# Editing an antibody Fv against a RelE/StbE family toxin

The target is a bacterial type II toxin-antitoxin system mRNA interferase toxin of the RelE/StbE family.

Target sequence: MIIHVHRRFKKRYVKLSPFLREKIDRVIMLFEQTPFAPSLCNHALVGALKDKRAISVTSDIRIIYEMEGEHAVVLFLDVGRHGQVYK

Starting Fv, with VH and VL each numbered sequentially: VH: EVQLLESGGGLEQPGGSLRLSCVVSGFTISDAIMNWVRQAPGKGLEWVAIIDNDEGKTYHADSVKGRFTISRDDSKNTLFLQMNNLRAEDTAVYYCTTQIYEGDVPLSAFWGQGTLVTVSS VL: DIVMTQSPLSLPVSPGEPASISCRSTQSVYSFFINFLDWYLQKPGQSPQLLIYLASNRASGVPDRFSGSGSGTYFTLKISRVEAEDFGVYYCVQTLTSPFTFGQGTKLEIK

Predicted complex (target, then binder):
């Protein structure tokens, strides 16, 4: 799996607490091994975010991403509270 | 305008207690990661405690763990540091501080003027 | 804890000369293409002020004679031409993990 990170993800990631950043790092490690692990709640998005997917970090914190080739290449687009990232 | 105003420092004996306050204006305290940093006289900076903006999770440096507690009162927009079982090595100027992003502008850091805590017998 | 080590601890310099300060960490402060390394200046009698955040970005109001570089475990702050207002103690700090940890400080002093 080749991972790229969008500028928007980086900008939001740096604003998060070190506690949330540690959780995000663990979630991404799990995602790299098992992208559909049940705890990730990985699902396709609709509407303006069609062709994007979301995974859960906490009950409120989401990572938005897109992929090519069945997760061969992944671009992390955004991270934050669901109200911020789903626009 | 952002302001951070520390108070509650003073002279105390070893084993004593003090409570530091940091009154914040210009932003809502629960929107930011808040910190206490100290500086012993003639020495460097030491990060003492953090309270995050989400679930209010806290971290304390090992040198103060079990003795100091960071907290906040959102209704008063005030950060606290409860300091128990004080030791001579806790003698320092204590600063409250935070970092804030304003949209796409560069990161801004805000520091109070500090409050002196002196622990001596 | 991540230990931050600065070099030199004292740096005498004349106004108009360049200055360079290094900061080394015991483990990487890099995550998601971001280096969680900041630089502060503390002038005599003042609170610390942020100069550089995330290794290479100048904070608001910081002149372009200040630059930061480096990645992972080794970082450098450079001043292209030292001005009178630049004298004081410079600190690096890692903000990747709690506790955030400062270097010992580098005193930039007039020669």
């Amino acid at each position: 799996m080749i991972i790229h990170v969008h500028r928007r993800f980086k900008k939001r990631y740096v604003k998060l607490s070190p506690f949330l950043r540690e959780k995000i790092d663990r979630v991404i490690m799990l995602f790299e091994q098992t992208p559909f692990a049940p705890s990730l709640c990985n699902h396709a998005l609709v509407g303006a975010l069609k062709d994007k997917r979301a995974i859960s970090v906490t009950s409120d914190i989401r990572i938005i991403y897109e992929m090519e080739g069945e997760h061969a290449v992944v671009l992390f687009l955004d991270v934050g509270r669901h109200g911020q990232v789903y626009k | 305008e952002v302001q951070l105003l520390e108070s509650g420092g003073g002279l105390e004996q070893p084993g004593g207690s003090l409570r530091l306050s940091c009154v914040v204006s210009g932003f809502t305290i629960s929107d930011a990661i808040m910190n206490w940093v100290r500086q012993a006289p003639g020495k460097g900076l030491e990060w003492v405690a953090i309270i995050d903006n989400d679930e209010g999770k806290t971290y304390h440096a090992d040198s103060v763990k079990g003795r100091f507690t960071i907290s906040r009162d959102d209704s008063k927009n005030t950060l606290f540091l409860q300091m128990n079982n004080l030791r001579a090595e806790d003698t320092a100027v204590y600063y409250c501080t935070t970092q804030i992003y304003e949209g796409d502008v560069p990161l801004s850091a805000f520091w109070g003027q500090g409050t002196l805590v002196t622990v001596s017998s | 804890d991540i230990v931050m080590t600065q070099s030199p601890l004292s740096l005498p310099v004349s106004p108009g000369e360049p200055a360079s300060i290094s900061c080394r960490s015991t483990q990487s402060v890099y995550s998601f293409f971001i280096n969680f390394l900041d630089w502060y200046l503390q002038k005599p009698g003042q609170s610390p002020q942020l100069l550089i955040y995330l290794a290479s970005n100048r904070a608001s109001g910081v002149p372009d004679r200040f630059s930061g570089s480096g990645s992972g475990t080794y970082f450098t702050l450079k001043i292209s031409r030292v001005e009178a207002e630049d004298f004081g103690v410079y600190y690096c700090v890692q903000t990747l993990t709690s506790p955030f940890t400062f270097g010992q400080g580098t005193k930039l002093e007039i020669k």

Every structure and binding outcome here comes from a model's predictions, not from measurement.

## VH I to Q at position 33, VL F to Y at position 36

This variant is predicted to weaken binding relative to the starting design, which remains the running best. In that design, VH I33 in CDR-H1 rests against the target's S17, and VL F36 in CDR-L1 meets the target's helical residues Y13, V14 and R21.

The model cannot place the variant reliably. Both edits add polar groups, which may be costly to bury, but either could be responsible.

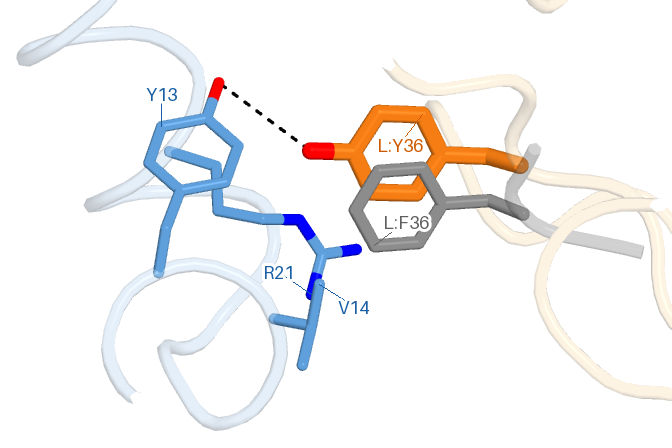
The VL F to Y edit at position 36 beside target Y13, V14 and R21, with the old side chain gray, the new one orange and the target's residues blue. Each close-up shows one of several predicted models, with close polar atoms joined by dashes; only those that persist from model to model count as bonds in the text.

## VH D to A at position 54 and Y to T at position 59, VL F to S at position 32

The trio is predicted to destabilize the complex and is dropped. In CDR-H2, VH D54 touches target L20 and forms a salt bridge with R81, while VH Y59 lies against target F19. VL F32 nestles among the target's V5, F9, Y13 and I28.

No dependable pose emerges. Removing a charge and two aromatic rings plausibly takes away too much of the interface at once.

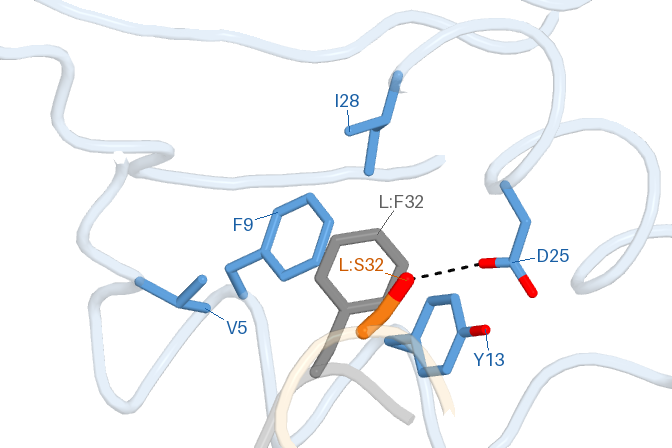
The VL F to S edit at position 32, with target V5, F9, Y13, D25 and I28.

## VH K to D at position 57 and T to K at position 58, VL T to D at position 95

By the model, this variant is less likely to bind, so the running best stands. VH K57 contacts target F19 but sits near the like-charged K23, and VH T58 only grazes F19. In CDR-L3, VL T95 makes a backbone hydrogen bond to target R21.

An aspartate near K23 looks sensible, but the lysine added next door could offset it. With the pose uncertain, that remains a guess.

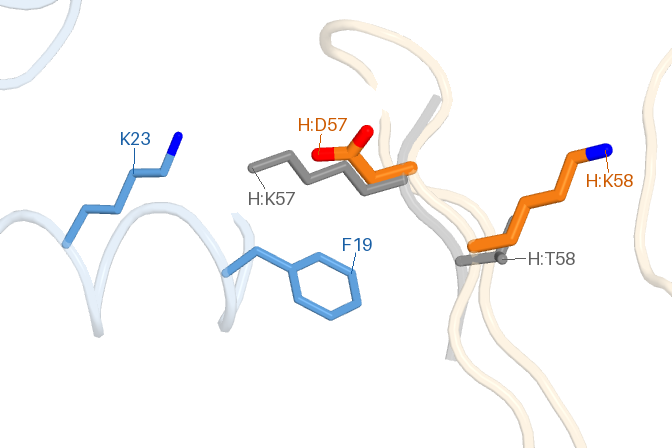
The VH edits K to D at position 57 and T to K at position 58, laid onto the earlier design's pose near target F19 and K23.

## VL F to W at position 32 and I to V at position 34

Predicted binding is about the same, and neither edit is kept. VL W32 retains the target's Y13 and I28, exchanges V5 and F9 for I3, and hydrogen bonds to D25, something phenylalanine's ring cannot do. VL V34 touches target K10 and V14, just as isoleucine does. The new contacts may simply balance the lost ones.

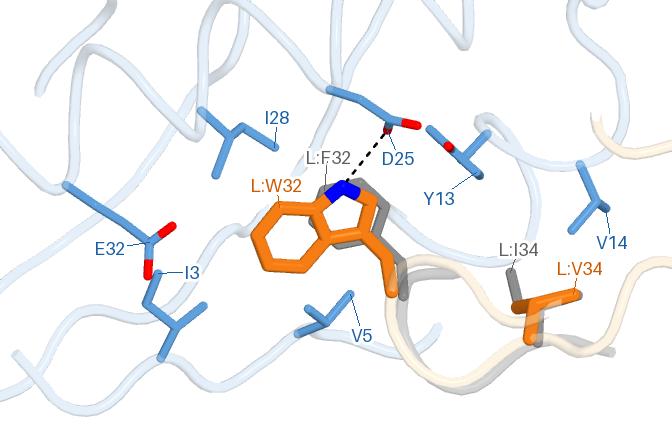
The VL edits F to W at position 32 and I to V at position 34, with target I3, V5, Y13, V14, D25, I28 and E32.

## VH Y to I at position 101, VL L to I at position 96 and T to G at position 97

This variant is inferior by the score and is set aside. VH Y101 in CDR-H3 lies across target V14 and K15. VL L96 only brushes target P18 and R21, and VL T97 is equally marginal at E22.

The variant's placement is unclear. Losing the broad tyrosine ring could matter, as could loosening CDR-L3 with a glycine.

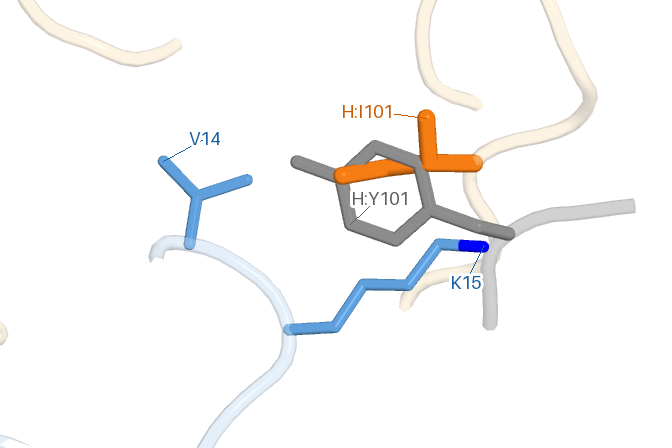
The VH Y to I edit at position 101, next to target V14 and K15.

## VL T to I at position 95

The score hardly moves, so threonine stays. The hydrogen bond to target R21 survives. Because it runs through the backbone, it probably tolerates this swap between two beta-branched side chains.

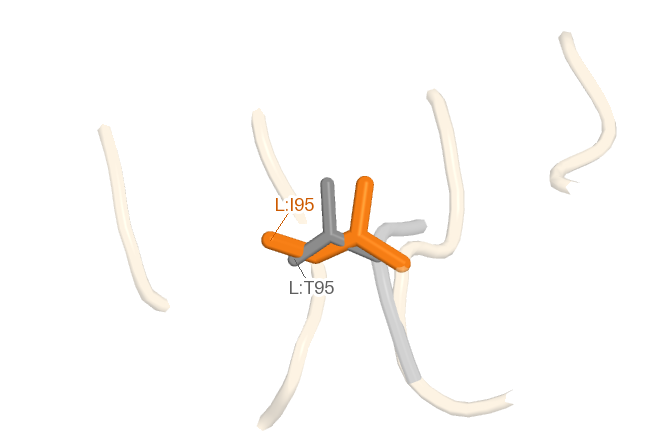
The VL T to I edit at position 95, with no target residue close enough to be drawn.

## VH T to F at position 58

The model sees essentially no difference, and the edit is not adopted. Like threonine, VH F58 makes only glancing contact with target F19, so the larger side chain appears to find nothing more to cover.

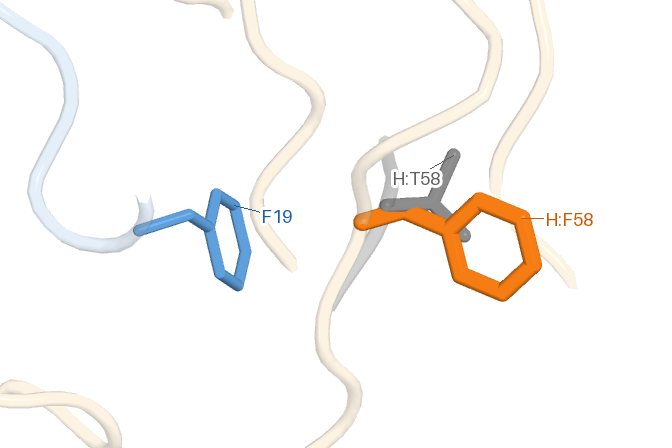
The VH T to F edit at position 58, shown with target F19.

## VL S to G at position 31 and F to W at position 33

The pair is predicted to diminish binding, leaving the starting design as the running best. VL S31 hydrogen bonds to target Y13, and VL F33 leans on target V5 and K10.

The model finds no convincing arrangement for the variant. Glycine removes a hydroxyl and adds flexibility, while tryptophan may crowd the loop, and these effects cannot be separated.

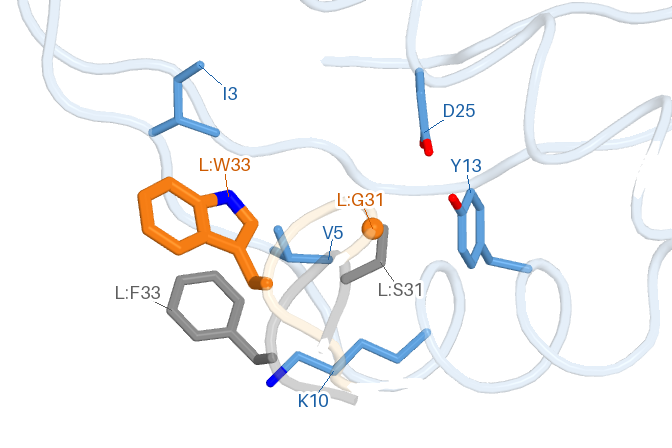
The VL edits S to G at position 31 and F to W at position 33, with target I3, V5, K10, Y13 and D25.

## VH K to T at position 57 and T to W at position 58

These edits are predicted to weaken binding and are discarded. Threonine removes the positive charge near target K23, but offers less surface to F19 than VH K57 does. Tryptophan might be too bulky at VH 58, although phenylalanine is tolerated there. Without a trustworthy pose, the contacts cannot settle the cause.

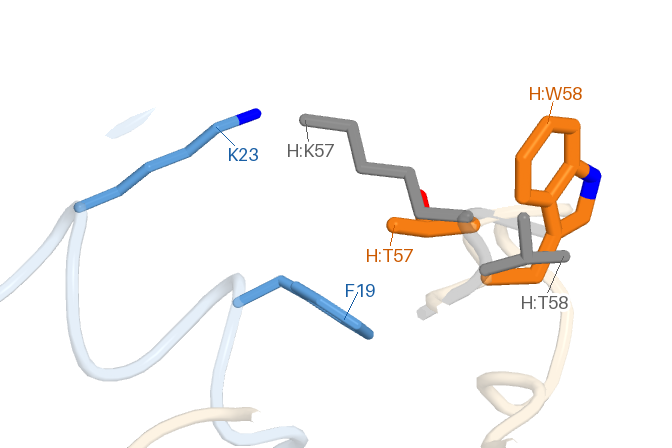
The VH edits K to T at position 57 and T to W at position 58, near target F19 and K23.

## VH I to Y at position 33, VL F to W at position 32

This pair is predicted to stabilize the complex and becomes the running best. Where VH I33 reaches only target S17, tyrosine spreads over L16, S17 and P18. VL W32 again trades target V5 and F9 for I3 and a hydrogen bond to D25. VH K57 also no longer sits close to target K23.

The earlier variant carrying W32 is neutral, which hints that the tyrosine's wider coverage helps, but neither edit is tested alone.

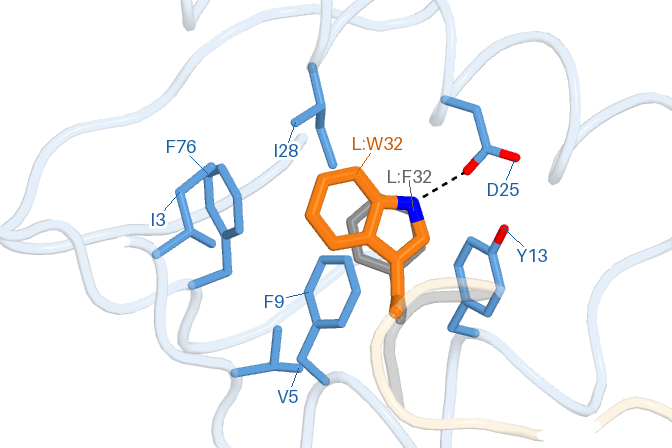
The VL F to W edit at position 32, with target I3, V5, F9, Y13, D25, I28 and F76.

## VH D to Y at position 54

This single edit is predicted to strengthen binding and is carried forward. Aspartate offers a salt bridge to target R81. Tyrosine gives that up, but fits against the target's T58, D60, I61 and R81 and hydrogen bonds to its T58.

A ring with a polar tip seems to suit this mixed surface better than a small charge does. The gain comes even though VH K57 is once more near target K23.

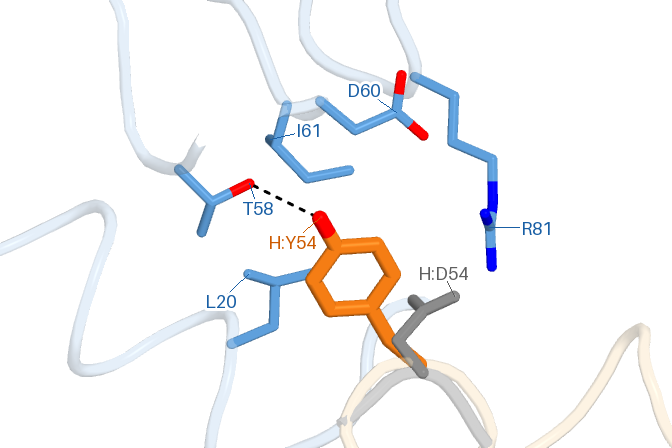
The VH D to Y edit at position 54, with target L20, T58, D60, I61 and R81.

## VL I to V at position 34

On its own, this edit leaves predicted binding roughly level, and isoleucine is retained. The shorter valine keeps target V14 but loses K10, suggesting that this particular contact with K10 contributes little.

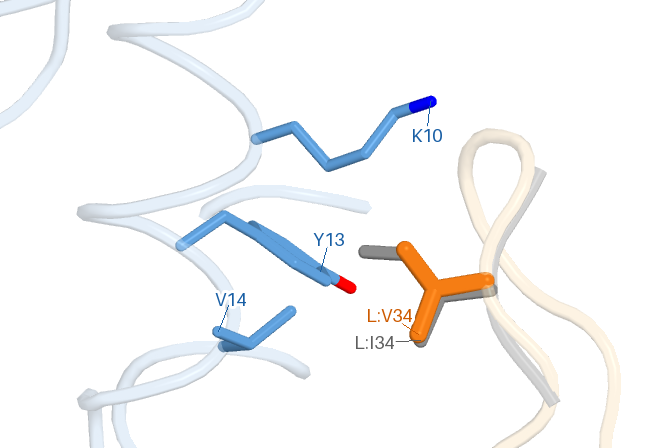
The VL I to V edit at position 34, beside target K10, Y13 and V14.

## VH K to D at position 57, VL Y to E at position 30 and S to V at position 98

The variant is superior by the score, and all three edits enter the running best. VH D57 keeps target F19 and replaces the like-charge encounter with a salt bridge to K23. VL V98 settles onto target P18 and F19, which serine scarcely reaches. Neither residue at VL 30 makes a lasting contact. Elsewhere, VH I50 gains target P18 and VH Y33 loses L16.

Charge matching and added nonpolar contact could both help. D57 also appears in an earlier, inferior variant, so its companions or the surrounding design evidently matter.

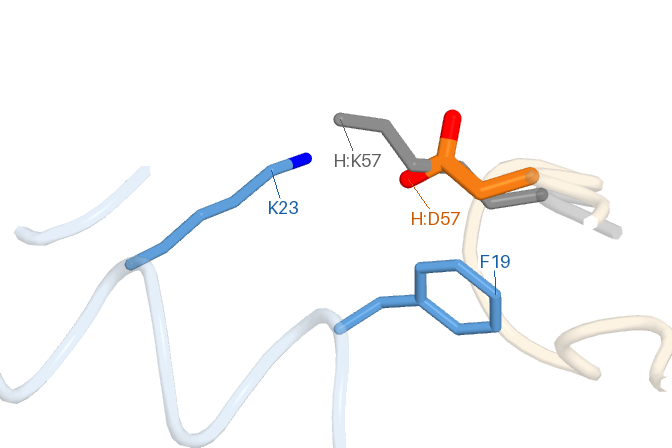
The VH K to D edit at position 57, with target F19 and K23.

## VH T to F at position 58 and Y to W at position 101

By the model, this variant is about as likely to bind as the running best, so it goes no further. VH F58 again only skims target F19. VH W101 covers target V14 and K15 as tyrosine does, suggesting that either ring serves.

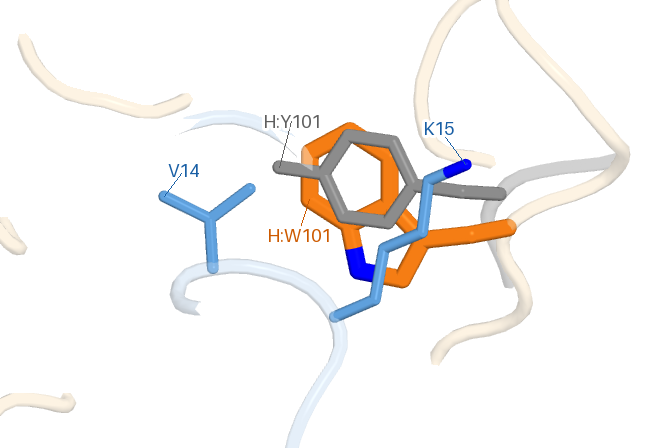
The VH Y to W edit at position 101, against target V14 and K15.

## VL S to T at position 31, F to D at position 33 and P to Q at position 99

Together these edits are predicted to boost binding, giving a new running best. VL T31 rests on target Y13 in place of serine's hydrogen bond. VL F33 by now has only a faint contact with target K10, whereas aspartate forms a salt bridge with it. Neither residue at VL 99 engages the target steadily.

Turning an underused ring into a complementary charge is a plausible explanation, though no variant isolates it.

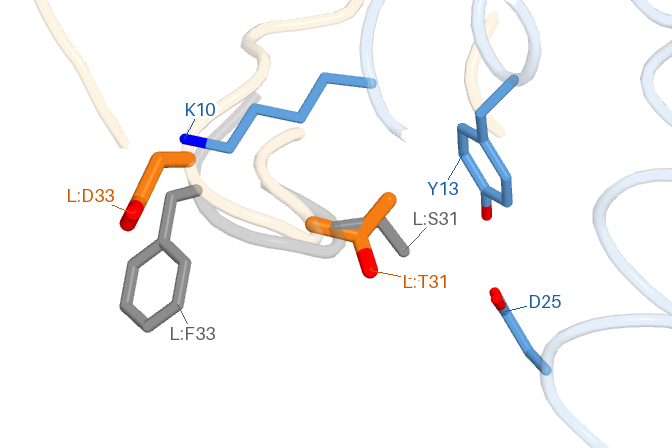
The VL edits S to T at position 31 and F to D at position 33, with target K10, Y13 and D25.

## What this target wants from a binder

The overall best design is: VH: EVQLLESGGGLEQPGGSLRLSCVVSGFTISDAYMNWVRQAPGKGLEWVAIIDNYEGDTYHADSVKGRFTISRDDSKNTLFLQMNNLRAEDTAVYYCTTQIYEGDVPLSAFWGQGTLVTVSS VL: DIVMTQSPLSLPVSPGEPASISCRSTQSVETWDINFLDWYLQKPGQSPQLLIYLASNRASGVPDRFSGSGSGTYFTLKISRVEAEDFGVYYCVQTLTVQFTFGQGTKLEIK

It carries VH Y33, Y54 and D57 with VL E30, T31, W32, D33, V98 and Q99. It is far superior to the start by the score, and its modelled interface is confident.

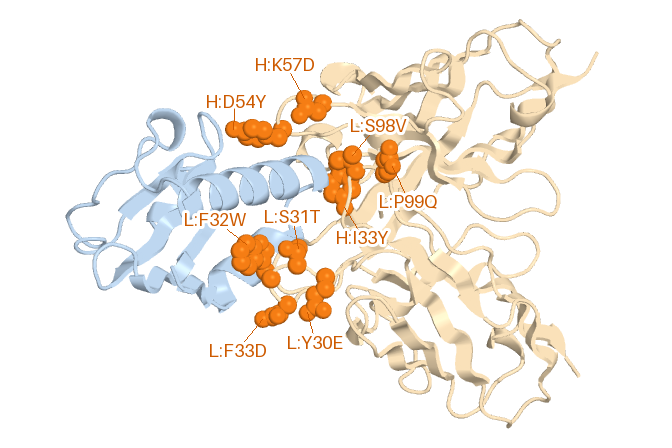
The whole final complex, with the target pale blue, the binder pale orange and side chains that differ from the start as orange spheres.

The predictions favor broad aromatic and nonpolar coverage. VH Y33, I50 and Y59 and VL V98 and F100 surround the target's S17, P18 and F19. VL W32 reaches target I3, V5, Y13 and I28 while hydrogen bonding to D25. VL F36 covers target Y13, V14 and R21, and an aromatic at VH 101 covers V14 and K15. The clearest single gain is tyrosine at VH 54, against target T58, D60, I61 and R81.

They also favor acids facing the target's lysines: VH E55 and D57 at K23, and VL D33 at K10. Hydrogen bonds from VH D52 to target S17 and from the VL 95 backbone to target R21 persist from the start.

Phenylalanine at VH 58 and isoleucine at VL 95 bring no predicted gain. The combined edits that fare worse suggest avoiding small replacements for well-packed aromatics, new glycines in the VL loops and added lysine near target K23, though none of these is tested alone.